A helical minibinder against an AAA family ATPase from Caudoviricetes

A leucine on one of the target's helices stood out at this site, with side chains from two helices of the starting minibinder gathered around it. The target was an AAA family ATPase from Caudoviricetes, or possibly one domain of it. All structures and effects on binding here came from computation and are best taken as plausible estimates, since nothing was measured.

Target sequence: MAKIICGFPGIGKSTVVKNDSTVIDLDSAAYSKIKTFPLNYLTAILQAEADGYEYILISTHNSVRNMLKNMGMKYTNVYPEIDLGEEYIDRYRERGSPESFINFLEENWDDFIFELQYDESDYIELEPGQFLSDVIKNI

Starting binder sequence: NEAVKLLKKIQKEFEKHPSKSKDEQIKILEKLVDKAMKMIAKANPSEAKKLKKILLYLLKKFLKYF

Modelled complex:
């Protein structure tokens, strides 16, 4: 049974996927712009489960997390400790993220992390210098 | 099985609204999918697996039109 991870931007999803073919990363950007979102994203998640992936990496969108809860599907939120905003801003700049994206996250950092902290789910808060690869085996 | 019959009924209810706009049809599909998700949540693990495969089939079939 696949393990679903709702991963905050910058936790290192791409590194895990490069090193493990049993992990799929479903980047939400292509799905969230389409009128059928989140149903189109749910379709991709169910397809990945049917394909036999061990880990399915998805976004932290509230609507997606609520769909999973409504289906009784468990998930783990992986996100940084709230004090790591500067470390994550550095990560986004190093990977070449658009400045508009960086400003958006910087302006809303506390609200985004608080939303995940208040979610009733399994979770891992990443410590300074940690990436998803350091903790995924514990999920 | 009752869960398969309900999902087929959901499919038929969606098909009853061909004159509605795309936006209205998506909302009808969302409502019907919500009912299916609640069935999956209440099912035992074996039944939930079967229901998810059927839901996947229906989603792939109907989302093509949008």

That leucine, Leu39, began a largely hydrophobic strip on the target that ran through Leu42, Thr43 and Leu46 to Met67 and Met71, with Lys35, Gln47 and Glu49 at its edges. The binder's second and third helices lay along it. Each mutant was made from the reference, the best design so far, and compared with it. Mutations always refer to the binder.

The first mutant was K8A+M37I+K52R+F66L. Binder Lys8 had no steady target contact, Met37 touched target Met67 and Met71, and Phe66 rested on target Thr36. Binder Lys52 lay against target Leu46 and Met71 and formed a salt bridge with Glu49. The result was a predicted gain, and all four mutations entered the reference. Ile37 added target Asn70, Arg52 kept the salt bridge while trading target Met71 for Met73, and Leu66 only grazed Thr36. No single mutation could be credited.

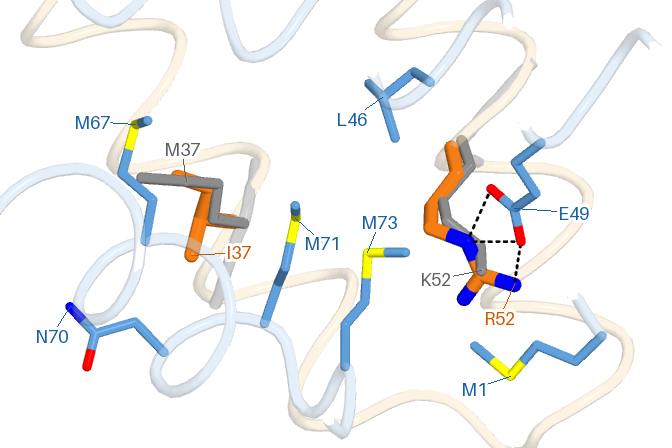
K52R and M37I near target Leu46, Glu49, Met67, Asn70, Met71 and Met73, with old side chains gray, new ones orange and target residues blue. Throughout, dashed lines are the polar contacts of just the one model drawn; the discussion ignores those that don't recur across predictions.

Next came I26L+K49A. Binder Ile26 sat against target Lys35 and Thr36, while binder Lys49 had no lasting partner on the target. Predicted binding was essentially unchanged, and the reference stayed. Leu26 kept only Thr36, and binder Leu59 picked up target Leu39. A similarly sized aliphatic side chain apparently served as well at position 26.

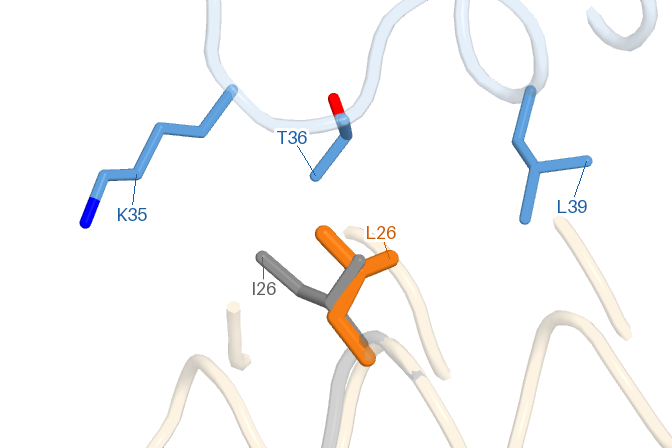
I26L beside target Lys35, Thr36 and Leu39.

In F14Y+V33A+A41G+K64A, binder Val33 had touched target Leu39 and Ala41 had touched target Met71, with Phe14 and Lys64 making no steady contact. The set was computed to be neutral and was not kept. Ala33 still reached Leu39, and Gly41 skimmed target Asn70, Met71 and Gly72. Binder Ile37 gained target Leu42 and Arg52 gained Met71, while Leu63 lost Leu39, so small shifts may have offset one another.

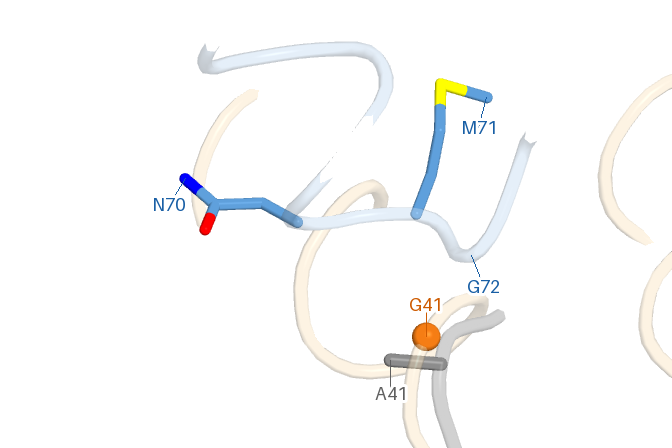
A41G beside target Asn70, Met71 and Gly72.

L29W+A41M+R52W+L63N changed both ends of the interface. Binder Leu29 had contacted target Leu39, Ala41 target Met71, Arg52 target Leu46, Glu49 and Met73, and Leu63 target Thr36, Leu39 and Asn40. A large predicted loss followed, and the binder could no longer be placed reliably. Added bulk, removal of the salt bridge and a polar amide in place of leucine could each have contributed.

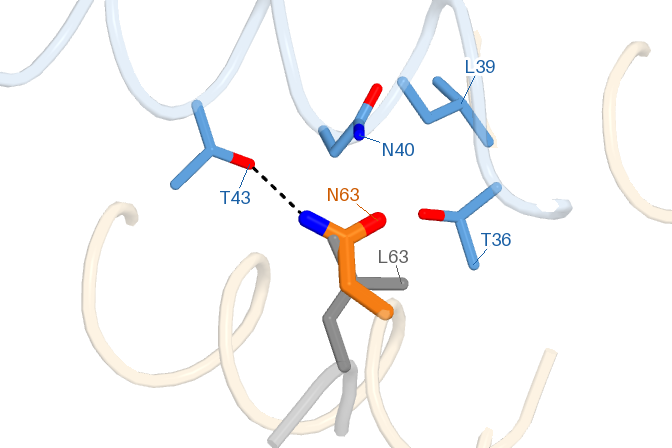
L63N with target Thr36, Leu39, Asn40 and Thr43.

L29R+I37V altered the binder's Leu29, on target Leu39, and its Ile37, on target Met67, Asn70 and Met71. The pair was computed to be strongly unfavorable. Arg29 found no steady partner, Val37 lost Met67, and binder Leu63 moved from target Leu39 to Thr43. A charged group is a poor cover for leucine, which made Arg29 the likelier cause.

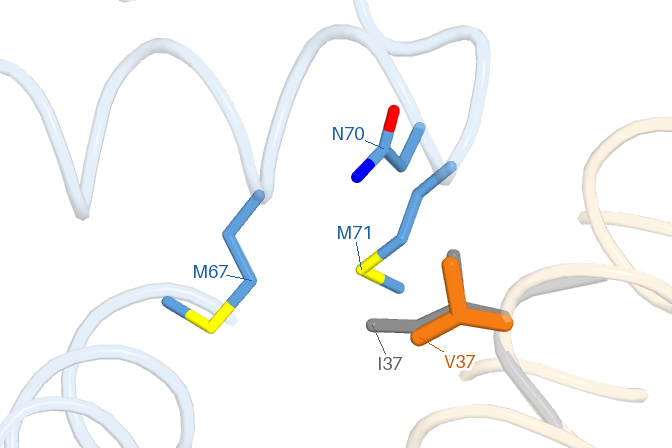
I37V near target Met67, Asn70 and Met71.

I37M+R52K restored two starting residues, where binder Ile37 met target Met67, Asn70 and Met71 and Arg52 met target Leu46, Glu49 and Met73. There was no clear predicted change, and the reference was retained. Met37 and Lys52 made the same contacts, salt bridge included. Either hydrophobe and either positive residue seemed adequate, so the earlier gain could not be pinned on these two positions.

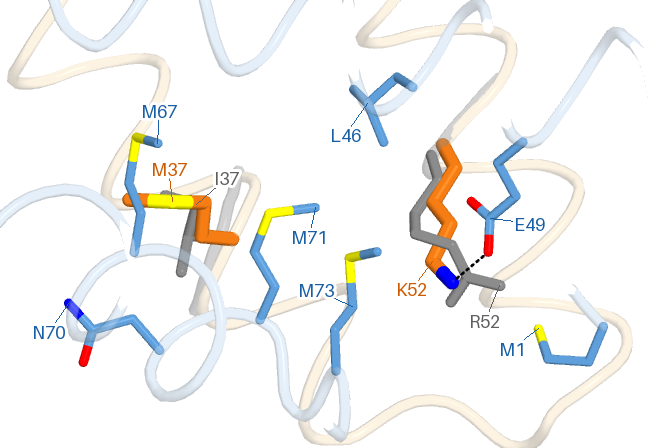
R52K and I37M with target Leu46, Glu49, Met67, Asn70, Met71 and Met73.

M39Q+A41G paired a change at binder Met39, which had no steady target contact, with removal of the Ala41 methyl group from beside target Met71. This mutant was computed to be favorable and became the reference. Gln39 stayed out of the interface, and Gly41 lightly brushed target Asn70, Met71 and Gly72. Binder Lys38 now leaned on Asn70, while binder Ile40 left Met71. Glycine may have let the helix settle differently, but A41G had already appeared in a neutral mutant, and the contacts did not reveal which mutation mattered.

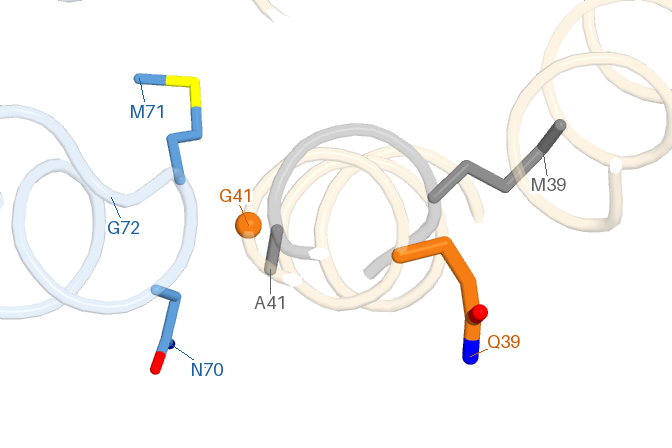
A41G and M39Q with target Asn70, Met71 and Gly72.

L29I+G41W replaced binder Leu29, against target Leu39, and Gly41, just within reach of target Asn70, Met71 and Gly72. The outcome was a predicted loss. Ile29 held on to Leu39, and Trp41 reached target Met1 and Met73. However, binder Ile37 lost target Met67 and Asn70, and Lys38 lost Asn70 too. The indole probably pushed this end of the helix away, although a cost from Ile29 could not be excluded.

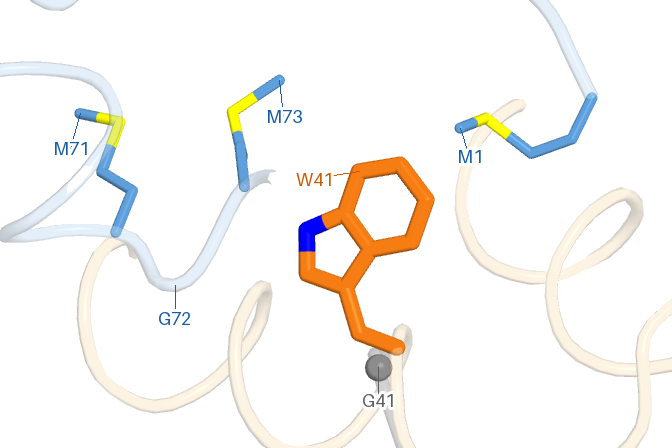
G41W with target Met1, Met71, Gly72 and Met73, the old binder laid onto the new pose.

The next mutant was E30R+I37V+L56M+L63V. Binder Glu30 had touched target Leu39, Ile37 the target's Met67, Asn70 and Met71, Leu56 its Thr43, Leu46 and Gln47, and Leu63 its Thr36, Leu39 and Asn40. Computed binding stayed about level, so nothing was carried forward. Arg30 touched target Pro38 as well as Leu39, Val37 lost Met67, Met56 exchanged Thr43 for Ala50, and Val63 kept the old partners. The hydrophobic positions remained hydrophobic, and position 30 probably used its carbon chain more than its charge. The tolerance of Val37 also strengthened the earlier case against Arg29.

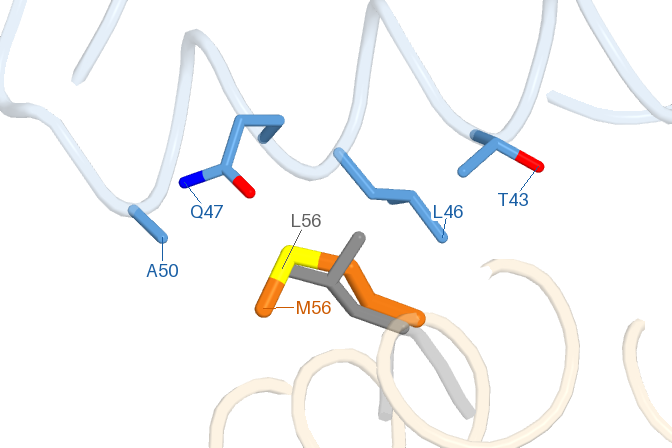
L56M along target Thr43, Leu46, Gln47 and Ala50.

N1S+I26L changed the binder's first residue, which had no steady target contact, and Ile26, on target Lys35 and Thr36. Neither gain nor loss was predicted, and the reference stood. Leu26 kept both partners this time, again suggesting that the two isomers were interchangeable here.

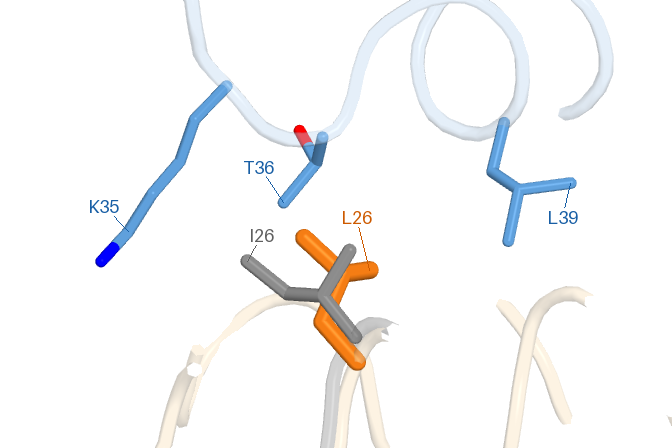
I26L next to target Lys35, Thr36 and Leu39.

In K38S+G41V+R52Y+K60Q, binder Lys38 had rested on target Asn70, and Gly41 had grazed Asn70, Met71 and Gly72. Binder Arg52 had engaged target Leu46, Glu49 and Met73, and Lys60 had hydrogen-bonded to target Gln47. The combination was computed to be highly unfavorable, with no dependable pose. Tyrosine could not replace the salt bridge and valine may have crowded position 41, but the effects could not be separated.

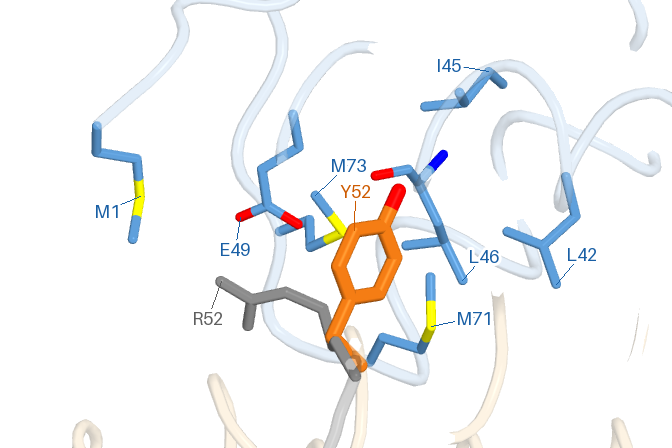
R52Y near target Leu46, Glu49, Met71 and Met73, the mutant laid onto the reference pose.

E30L+V33W+L59Q+L66H involved binder Glu30 and Val33, both on target Leu39, Leu59, on target Leu42 and Thr43, and Leu66, faintly touching target Thr36. It brought a large predicted loss. Trp33 contacted Leu39, Leu30 hardly did, and His66 had no steady partner. Gln59 touched Leu39 and hydrogen-bonded to Thr43 but lost Leu42. Binder Leu29 and Leu63 both came off Leu39, and Ile26 came off Thr36. The bulky ring and the amide plausibly disturbed more packing than a hydrogen bond could repay.

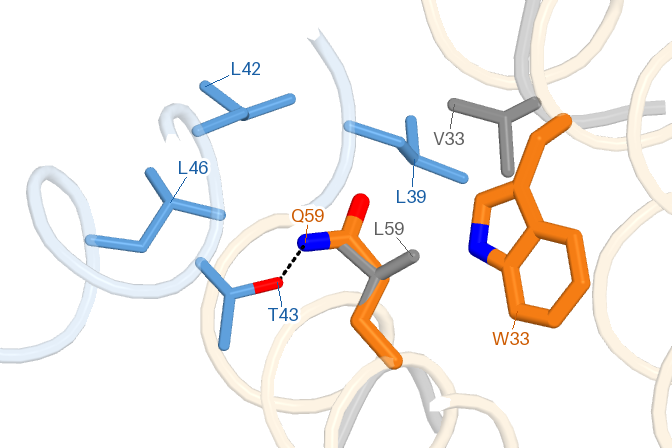
L59Q and V33W with target Leu39, Leu42, Thr43 and Leu46.

L29D+L55Q replaced two binder leucines, which lay on target Leu39 and Leu46 respectively. The predicted loss was severe, and no trustworthy arrangement of the complex emerged. Burying a carboxylate or an amide against leucine strips away water without supplying a polar partner, so either mutation may have been responsible.

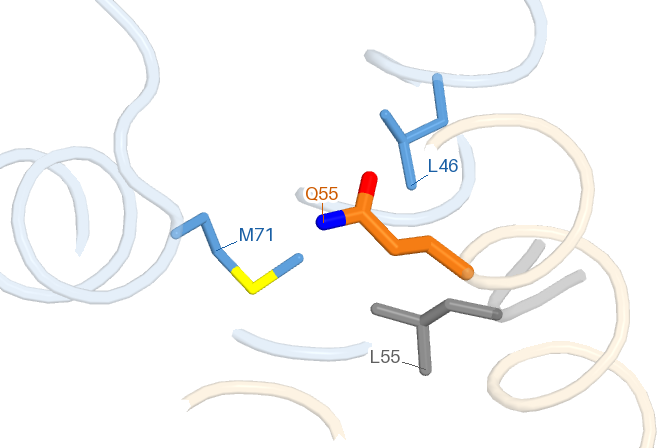
L55Q near target Leu46 and Met71.

L29T+R52L+L55I+L63H revisited binder Leu29 on target Leu39, Arg52 on target Leu46, Glu49 and Met73, Leu55 on target Leu46, and Leu63 on target Thr36, Leu39 and Asn40. These mutations were computed to be very unfavorable, and the binder's position became uncertain. Leu52 could not pair with Glu49, and threonine and histidine brought polar groups toward Leu39. Both changes were plausible causes, and Ile55 could not be judged separately.

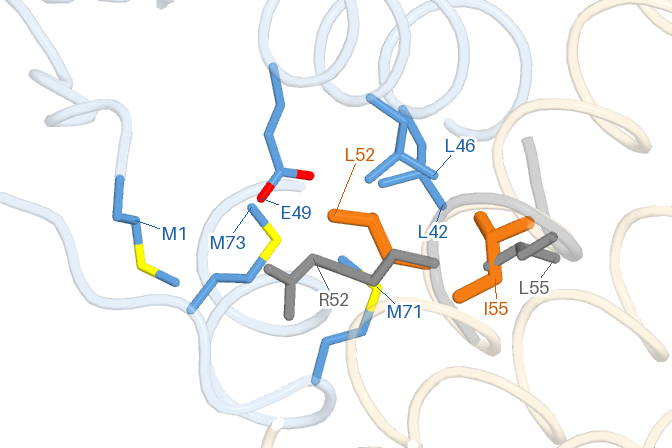
R52L and L55I near target Leu46, Glu49, Met71 and Met73, the mutant laid onto the reference pose.

For I26P+R52K, the old contacts were binder Ile26 with target Lys35 and Thr36, and Arg52 with target Leu46, Glu49 and Met73. A large loss was predicted. Pro26 made no steady contact, and binder Leu59 lost target Leu42. Lys52 kept the salt bridge but now lay on target Met71. Since lysine had been tolerated before, the likelier cause was proline, which lacks a backbone amide hydrogen and can distort a helix.

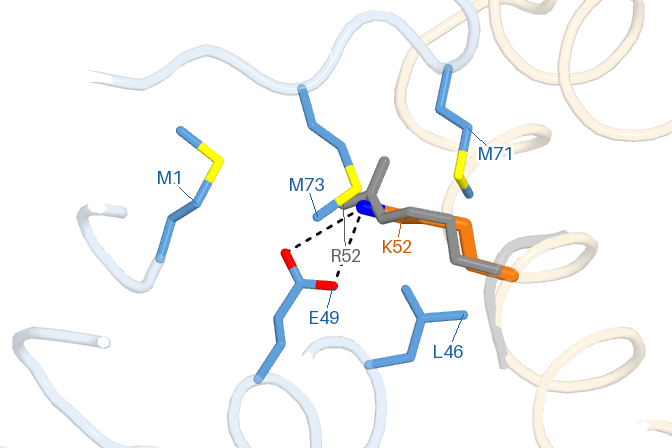
R52K with target Leu46, Glu49, Met71 and Met73.

In L29D+L56P+K60A+L63I, binder Leu29 had covered target Leu39, Leu56 target Thr43, Leu46 and Gln47, and Leu63 target Thr36, Leu39 and Asn40. Binder Lys60 had supplied the hydrogen bond to Gln47. The mutant was computed to be strongly unfavorable. Asp29 and Ala60 had no steady partners, Pro56 kept only Leu46, and Ile63 only Asn40. Uncovering Leu39, putting proline in the third helix and removing the hydrogen bond may all have played a part.

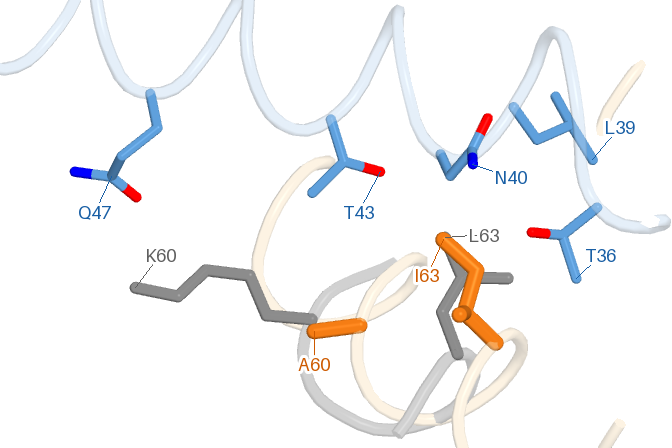
L63I and K60A with target Thr36, Leu39, Asn40, Thr43 and Gln47.

The best design overall was the starting binder with K8A+M37I+M39Q+A41G+K52R+F66L. It was a predicted gain over the start, and its interface was modelled with confidence.

Final binder sequence: NEAVKLLAKIQKEFEKHPSKSKDEQIKILEKLVDKAIKQIGKANPSEAKKLRKILLYLLKKFLKYL

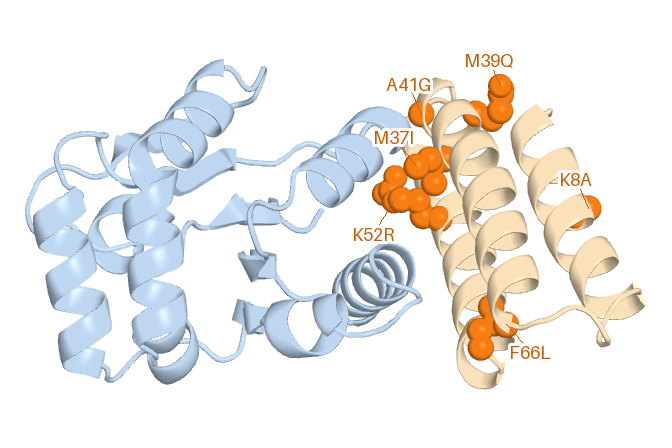
The whole final complex, with the target pale blue, the binder pale orange and side chains that differ from the start as orange spheres.

The predictions favored a continuous aliphatic face over the target's hydrophobic strip. Around target Leu39, that meant leucine at binder position 29, valine or alanine at 33, and leucine or valine at 63. Every mutant that replaced Leu29 was a predicted loss, though it was never changed alone. Along target Leu42, Thr43 and Leu46, the favored binder residues were leucine at 55 and 59 and leucine or methionine at 56. Binder position 26 accepted isoleucine or leucine against target Thr36, and position 37 accepted isoleucine, methionine or valine against target Met71, with a small residue, glycine or alanine, at 41.

At the edges, the predictions favored arginine or lysine at binder position 52 to pair with target Glu49. The best design also kept binder Asp23 with target Lys35, Lys60 with target Gln47 and Lys38 with target Asn70, none of them tested alone. The features to avoid, judging from combined mutations, were polar or charged groups on the central leucine positions, bulky residues at 33 or 41, an uncharged residue at 52, and proline in either binding helix.